# Editing a nanobody against a CARD domain-containing protein

The target is a CARD domain-containing protein from Osteoglossocephalai, possibly just one domain of it: MSQQRTLLKVRTEFVKRVSEANLNQLLDKLLEHGFINDEEMQSVRTKVKAEKARDLIDLVREKGPEACSLLIHTLCEVDQCVSKVMKLI

The starting nanobody, numbered sequentially rather than by an antibody scheme: QLQLVETGGGLVKPGGSLRLSCVVSGFTISIYPMAWVRQAPGKELEWVSSIFDRVGRTYYEDSVKGRFTISTDNAKNTLYLQMSSLKPEDTAVYYCARGVFSIEGMDYWGQGTQVTVSS

Predicted structure:
């Protein structure tokens, strides 16, 4: 299953379960690796948690499999419990 | 034409060593997470180890920690699994795959190479 389809499959659980702190960590990592620019970061970061999560996961899916792999890996590192519930581990 | 080809399997006695290789064509292994997955006779697929060069991380299933080492040669676009202190319970078909940790999340697979650990 592609990394993009994996994220599509878990989208509802991602929005429901990923904390605001984890969302900010994911955004920081994506910016650090050059998958998003400062404008995209500012646009997503200023939204309320549920919209931030939707926009983040949808933006990453559009960026392609490299970005999806980084998001999955980073989430698994920062929150193993959520990752296990979402079956990413 | 994505292709992952495993080699290096064989018959080895308990306590022995083998190195598995996975030659990849069609994508660059250093920019995607890569994994080894095994299936023992009559058992489900089991994740063994992962490497993600982009973030500088390697990971191991508990039963292989200290015995197996995952690595890459990026110039040859080749993934390796160095196995030592092999046990009969390591007997399985070993696959290389592209993905992070979950079997369901692996998107490309090799055909596998048989490892048999027996007296």
């Amino acid at each position: 299953m592609s990394q993009q389809r994996t994220l599509l499959k878990v989208r509802t659980e991602f929005v429901k379960r990923v904390s605001e702190a984890n969302l900010n960590q994911l955004l920081d990592k994506l910016l650090e690796h050059g998958f998003i620019n400062d404008e995209e970061m500012q646009s997503v970061r200023t939204k309320v948690k549920a919209e931030k999560a939707r926009d983040l996961i949808d933006l990453v899916r559009e960026k392609g499999p490299e970005a999806c792999s980084l998001l999955i890996h980073t989430l698994c590192e920062v929150d193993q419990c959520v990752s296990k519930v979402m079956k990413l581990i | 034409q994505l292709q992952l080809v495993e080699t290096g399997g064989g018959l080895v006695k308990p306590g022995g060593s083998l190195r598995l290789s996975c030659v990849v064509s069609g994508f660059t292994i250093s920019i995607y997470p890569m994994a080894w997955v095994r299936q023992a006779p009559g058992k489900e697929l089991e994740w063994v180890s992962s490497i993600f060069d982009r973030v500088g991380r390697t990971y191991y299933e508990d039963s292989v920690k200290g015995r197996f080492t995952i690595s890459t040669d990026n110039a040859k676009n080749t993934l390796y699994l160095q196995m030592s202190s092999l046990k009969p319970e390591d007997t399985a078909v070993y696959y290389c795959a592209r993905g992070v940790f979950s079997i369901e999340g692996m998107d490309y697979w090799g055909q596998g190479t048989q490892v048999t650990v027996s007296s």

Nothing here is measured in a lab: every structure and every outcome is a computed prediction.

## M to V at position 106

Before we order the nanobody with M to V at position 106, is the edit expected to hurt binding? Yes, predicted binding suffers.

The binder's M106, in CDR3, makes a backbone-to-backbone hydrogen bond with the target's M1. With valine, the model cannot place the binder confidently. Valine has the same backbone groups, but it branches close to the main chain and may favor a different loop shape. The starting design remains the reference, the best design so far and the base for the next edit.

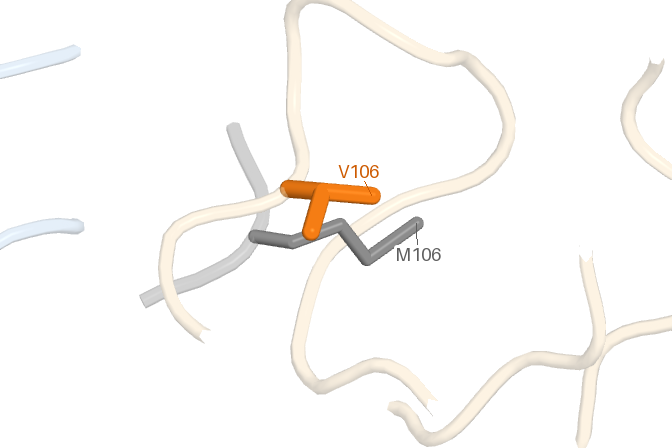
M to V at position 106, with the old side chain gray and the new one orange; target residues, blue in close-ups, are too distant to appear here. In every panel, a dashed line is a polar contact in that particular model; the discussion ignores those that don't recur across predictions.

## Y to N at position 32

True or false: with Y to N at position 32, the nanobody is predicted to bind less well than the reference? True, it ranks lower.

The binder's Y32, in CDR1, rests against the target's P65 and E66. The asparagine variant has no reliable modelled arrangement. A short, polar amide probably cannot cover the surface that an aromatic ring does. The edit is dropped.

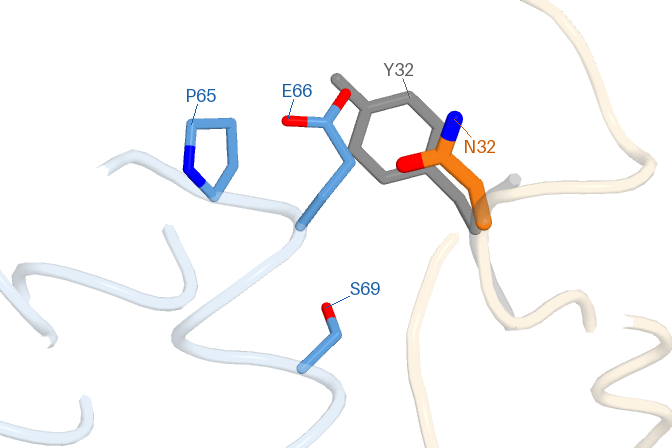
Y to N at position 32, beside the target's P65, E66 and S69.

## V to Y at position 100

Is V to Y at position 100 tolerated without loss of predicted affinity? No, computed affinity falls.

V100, in the binder's CDR3, sits against H73 on a target helix. With tyrosine, the complex becomes uncertain. An aromatic ring can pair well with histidine, but a space that suits valine may be too tight for one. Valine stays.

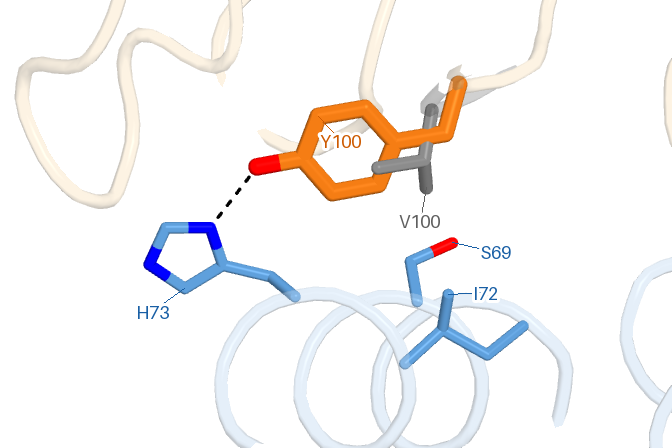
V to Y at position 100, with the target's S69, I72 and H73.

## R to K at position 98

With R to K at position 98, would the binder be expected to hold the target more firmly? No, less firmly.

The binder's R98, at the base of CDR3, only grazes the target's Q3, yet the lysine variant cannot be positioned with confidence. So light a contact does not explain the loss. Both residues are positive, so arginine's broader hydrogen-bonding group may matter, perhaps in supporting the loop. The reference keeps R98.

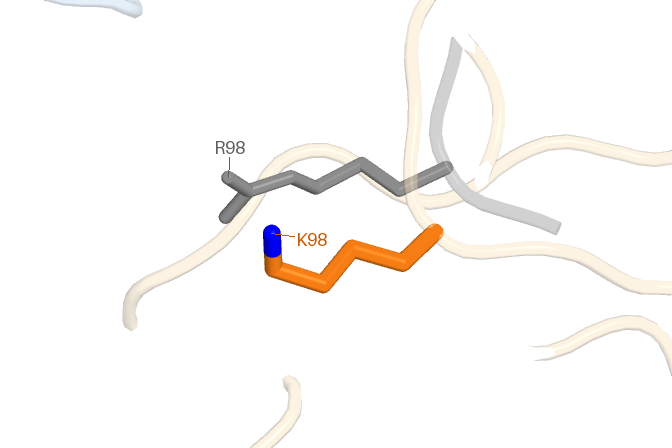
R to K at position 98, with no target residue near enough to draw.

## R to Y at position 54

Is the variant with R to Y at position 54 predicted to bind better than the reference, worse, or the same? Worse.

In CDR2, the binder's R54 lies against the target's F35 and forms a salt bridge with its E66. The model finds no convincing placement for the variant. Tyrosine could plausibly pack beside a phenylalanine, but it has no positive charge to offer a glutamate, a likely reason for the decline. Arginine is retained.

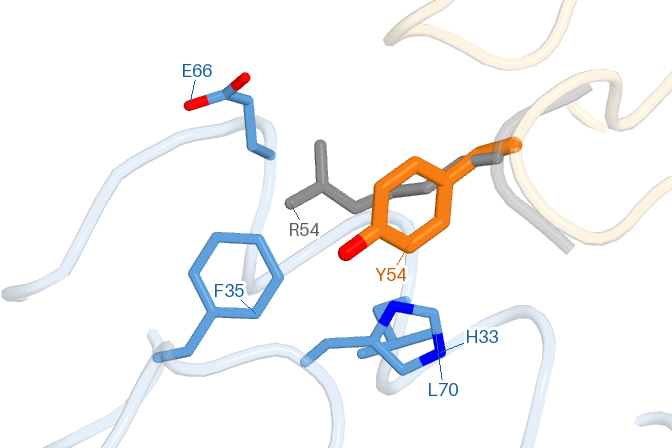
R to Y at position 54, laid onto the reference's pose near the target's H33, F35, E66 and L70.

## Y to F at position 32

If we introduce Y to F at position 32, does predicted binding go down? No, it goes up.

The binder's F32 packs against the target's P65 and E66, just as tyrosine does, so the contacts alone do not account for the gain. Together with the asparagine result, this suggests that the ring is useful and the hydroxyl a burden, perhaps because it is costly to shield from water. The F32 variant becomes the reference.

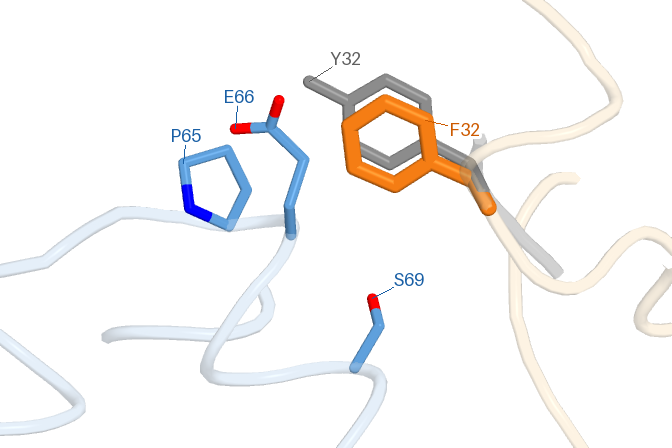
Y to F at position 32, next to the target's P65, E66 and S69.

## E to A at position 104

Before E to A at position 104 goes on an order sheet, should we expect it to hurt? Yes, predicted binding suffers badly.

E104, in the binder's CDR3, touches the target's M1 and forms a salt bridge with K9 on a target helix. The alanine variant yields no dependable complex. A methyl group has neither glutamate's reach nor its charge, which suggests that the pairing with K9 helps anchor the loop. Glutamate stays.

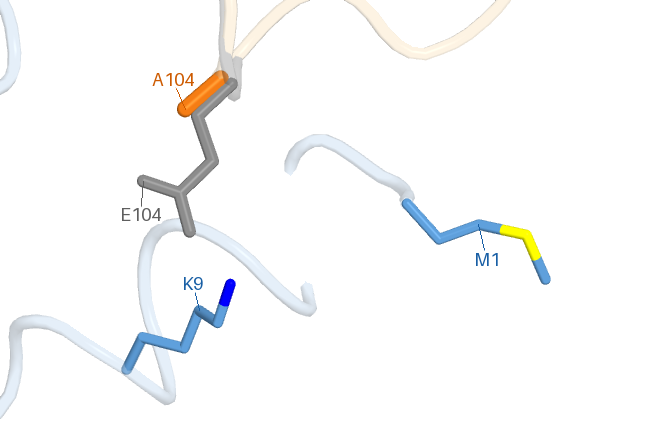
E to A at position 104, with the target's M1 and K9.

## V to P at position 100

True or false: V to P at position 100 weakens modelled binding? True, and by a large margin.

The binder's V100 leans on the target's H73, whereas the proline variant's placement is unresolved. Proline is close to valine in size, but it restricts the backbone and removes an amide hydrogen, which may distort CDR3. With tyrosine also losing, the site seems sensitive to both bulk and backbone shape. The reference is unchanged.

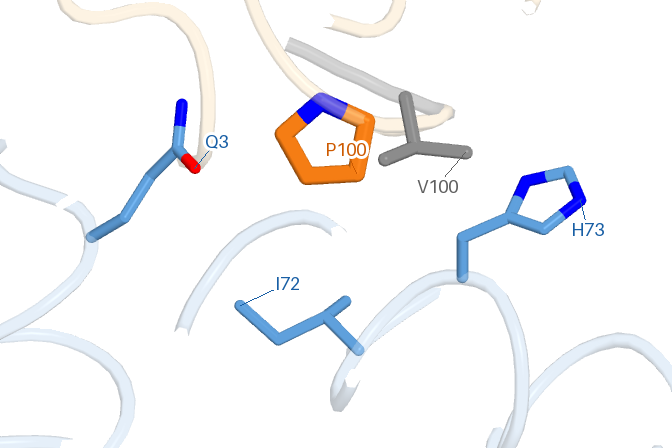
V to P at position 100, near the target's Q3, I72 and H73.

## I to K at position 31

Is I to K at position 31 tolerated without loss of affinity? Yes, and predicted affinity even improves.

At this CDR1 position, the binder's isoleucine and lysine both pack against the target's E66. Lysine keeps a hydrocarbon stretch for packing and adds a positive charge near an acidic residue. No salt bridge is modelled, so a looser electrostatic attraction is a plausible explanation. K31 joins F32 in the reference.

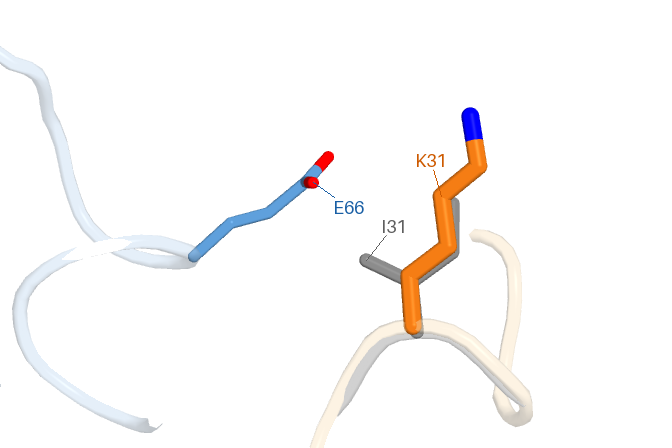
I to K at position 31, beside the target's E66.

## K to N at position 31

Would K to N at position 31 give the binder a firmer predicted grip? No, a weaker one.

The binder's N31 still meets the target's E66, and its S102 even picks up a contact with the target's I89. Added contact evidently does not guarantee a better design. Lysine outranks both nonpolar isoleucine and neutral, polar asparagine, which supports the idea that its charge helps, though its length could too. K31 is kept.

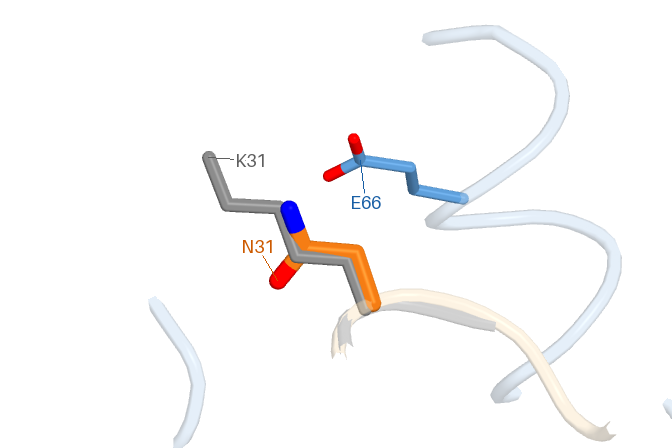
K to N at position 31, with the target's E66.

## D to L at position 107

Is predicted binding better, worse or the same with D to L at position 107? Far worse.

In the reference, D107 of the binder's CDR3 only brushes the target's M1, S2 and Q3. With leucine, the model is unsure how the proteins meet. Those faint contacts do not explain such a large drop. Aspartate may help shape the loop, or simply suit a polar setting better than a greasy side chain does. The edit is set aside.

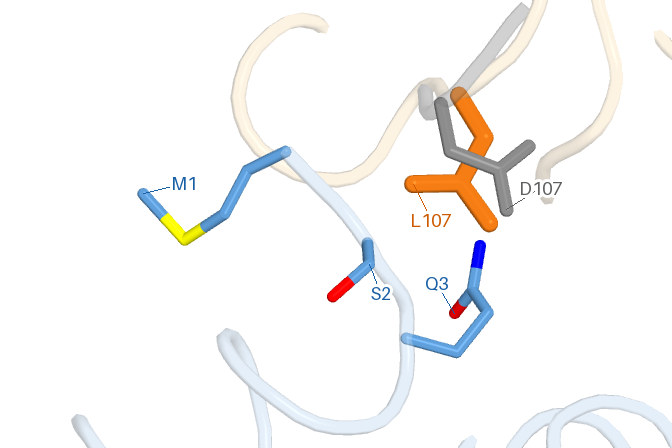
D to L at position 107, overlaid on the reference's pose by the target's M1, S2 and Q3.

## F to L at position 101

So if we introduce F to L at position 101, does computed binding go down? Yes, it drops sharply.

The binder's F101, in CDR3, packs against the target's C76 and I89. Leucine keeps I89 but no longer reaches C76. Elsewhere, the binder's V100 gains contact with the target's I72, and its S102 with the target's I89. Meanwhile the binder's E104 loses both its contact with the target's M1 and its salt bridge to K9.

The smaller side chain seems to let the loop settle differently, at the expense of a charge pair that the alanine variant at 104 also points to as important. Phenylalanine stays.

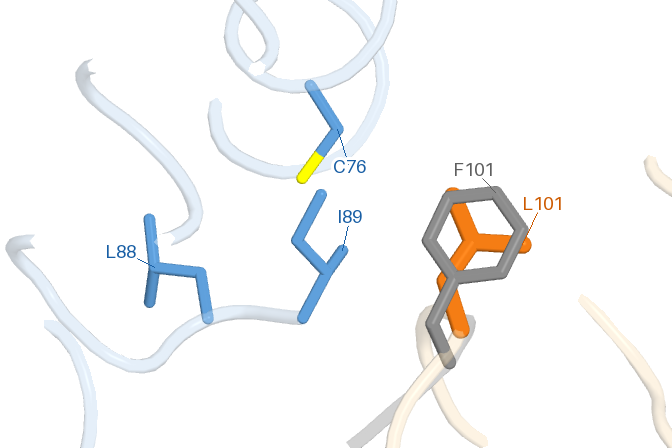
F to L at position 101, among the target's C76, L88 and I89.

## V to Q at position 55

Before ordering V to Q at position 55, should we expect binding to suffer? Yes, the prediction is much worse.

V55, in the binder's CDR2, is another residue resting on the target's H73. The glutamine variant gives no trustworthy binding geometry. Glutamine is longer, more flexible and more polar, so it may be a poor substitute for a compact surface against the histidine ring. The reference keeps valine.

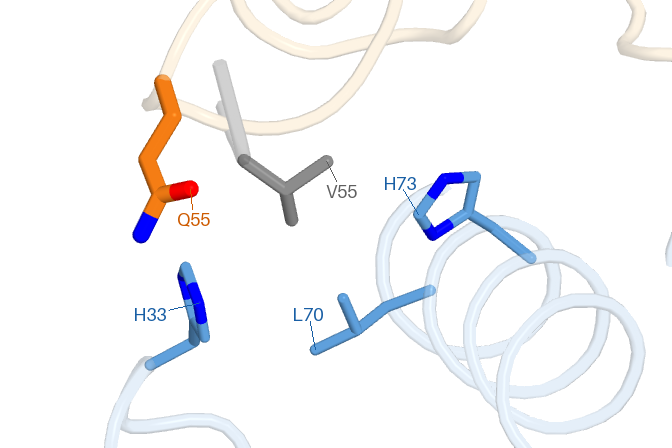
V to Q at position 55, laid onto the reference's pose with the target's H33, L70 and H73.

## G to I at position 105

True or false: with G to I at position 105, predicted binding falls short of the reference? True, far short.

The backbone of the binder's G105, in CDR3, hydrogen-bonds to the target's Q3. With isoleucine, the model settles on no clear complex. Glycine allows close approach and backbone angles that other residues resist, so a bulky, branched replacement could crowd the target or bend the loop away. Glycine is retained.

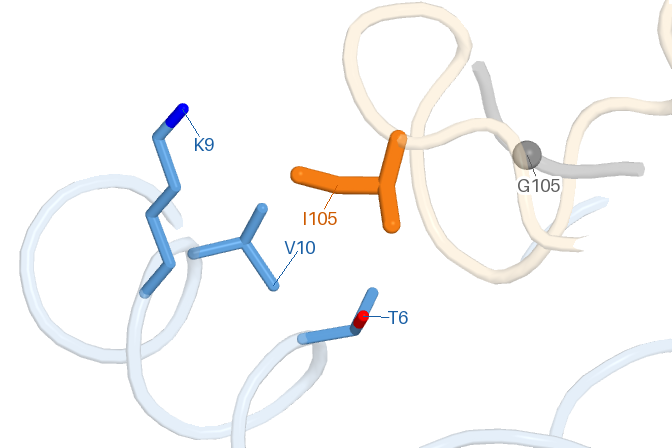
G to I at position 105, near the target's T6, K9 and V10.

## F to Y at position 52

Can the binder take F to Y at position 52 without losing affinity? Yes, and computed affinity rises.

In the reference, F52 of the binder's CDR2 packs against L70 and H73 on the target helix. Tyrosine keeps those contacts, also meets the target's S69, and hydrogen-bonds to the backbone of L70. Farther away, the binder's D107 now packs against the target's Q3.

The hydroxyl probably helps because it finds a partner while the ring keeps its packing. At binder position 32, where tyrosine makes no modelled hydrogen bond to the target, the preference runs the other way. Y52 is carried forward with K31 and F32.

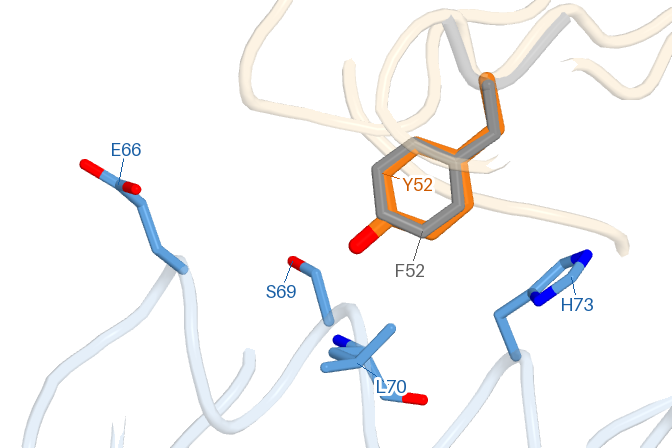
F to Y at position 52, with the target's E66, S69, L70 and H73.

## R to K at position 98, alongside K31, F32 and Y52

On this updated reference, would R to K at position 98 tighten the predicted hold? No, it loosens it greatly.

The binder's R98 makes only glancing contact with the target's Q3 and P65, and lysine again leaves the binder's placement in doubt. The contacts still offer no explanation. Losing in both backgrounds suggests a role for arginine within the nanobody that charge alone cannot fill. R98 stays.

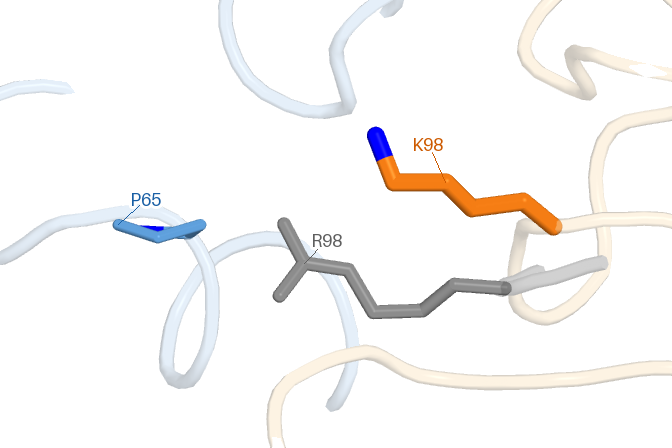
R to K at position 98, near the target's P65.

## V to Y at position 55

Does V to Y at position 55 leave modelled binding better, worse or the same? Much worse.

The binder's V55 sits against the target's H73, but the tyrosine variant is too uncertain for its contacts to be read. Tyrosine and glutamine are both larger and more polar than valine, and both lose heavily. The simplest reading is that this spot suits a small, nonpolar side chain. The edit is not kept.

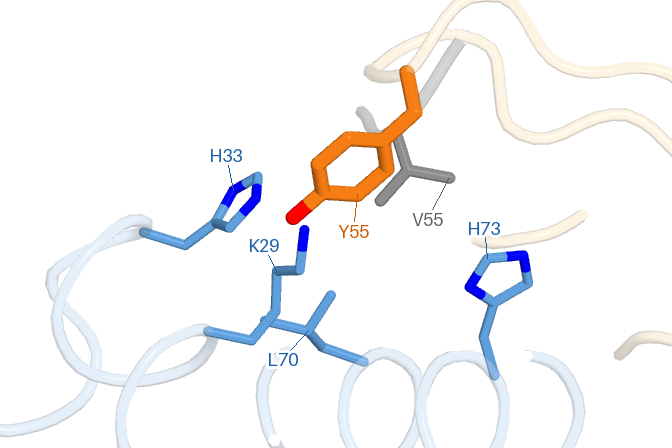
V to Y at position 55, overlaid on the reference's pose with the target's K29, H33, L70 and H73.

## R to K at position 54

If we introduce R to K at position 54, does predicted binding go down? Yes, it drops.

The binder's R54 packs against the target's H33 and F35 and forms a salt bridge with its E66. Lysine preserves the packing but loses the bridge, despite its positive charge. Arginine's longer reach and flat, branched tip probably let it do both jobs at once, which also fits the loss with uncharged tyrosine. R54 remains.

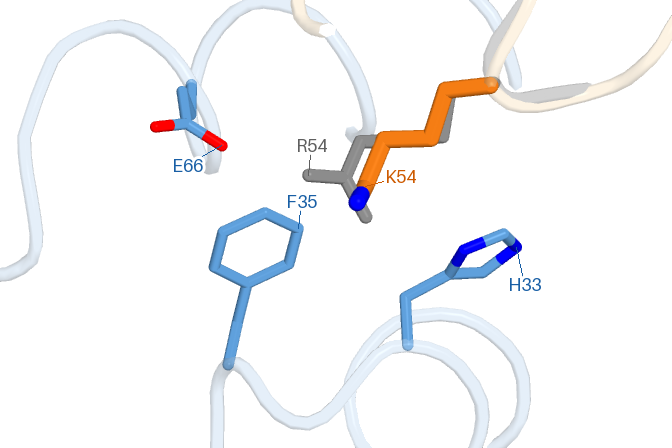
R to K at position 54, beside the target's H33, F35 and E66.

## The resulting design

The best design overall carries I to K at position 31, Y to F at position 32 and F to Y at position 52. It is predicted to bind far better than the start, and its interface is modelled with confidence.

Its sequence: QLQLVETGGGLVKPGGSLRLSCVVSGFTISKFPMAWVRQAPGKELEWVSSIYDRVGRTYYEDSVKGRFTISTDNAKNTLYLQMSSLKPEDTAVYYCARGVFSIEGMDYWGQGTQVTVSS

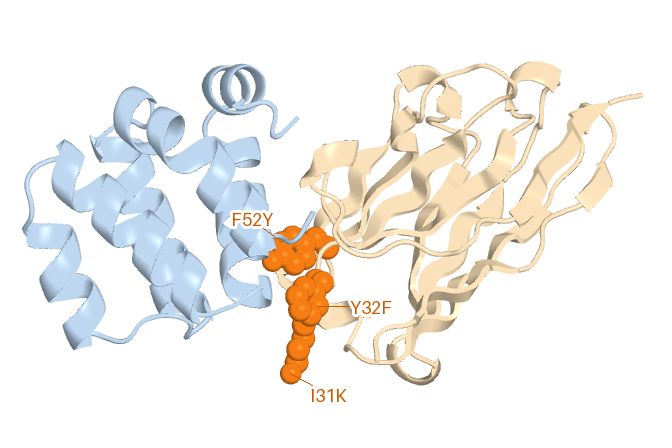
The whole final complex, with the target pale blue, the binder pale orange and the side chains that differ from the start as orange spheres.

## What this target wants from a binder

Around the target's P65 and E66, the predictions favor positive charge next to a nonpolar ring: lysine at binder position 31, phenylalanine at 32, and arginine at 54 to bridge to E66 while packing against the target's H33 and F35.

Along the helix bearing the target's S69, L70 and H73, they favor a hydrogen-bonding tyrosine at binder position 52 and compact valines at 55 and 100. The binder's P33 and Y59 also meet this helix, and its R57 forms a salt bridge with the target's E77, though no variant tests these positions.

In the rest of CDR3, the predictions favor an aromatic F101 against the target's C76 and I89, an acidic E104 opposite its K9, and G105 and M106 near its N-terminus. The binder's S102, also untested, hydrogen-bonds to the backbone of the target's K87. Binder residues R98 and D107 are worth keeping despite their modest contacts.

The predictions argue against extra bulk at binder positions 55, 100 and 105, proline at 100, and removing the rings at 32 and 101. They also disfavor nonpolar replacements for the acids at 104 and 107, and lysine as a stand-in for arginine at 54 or 98.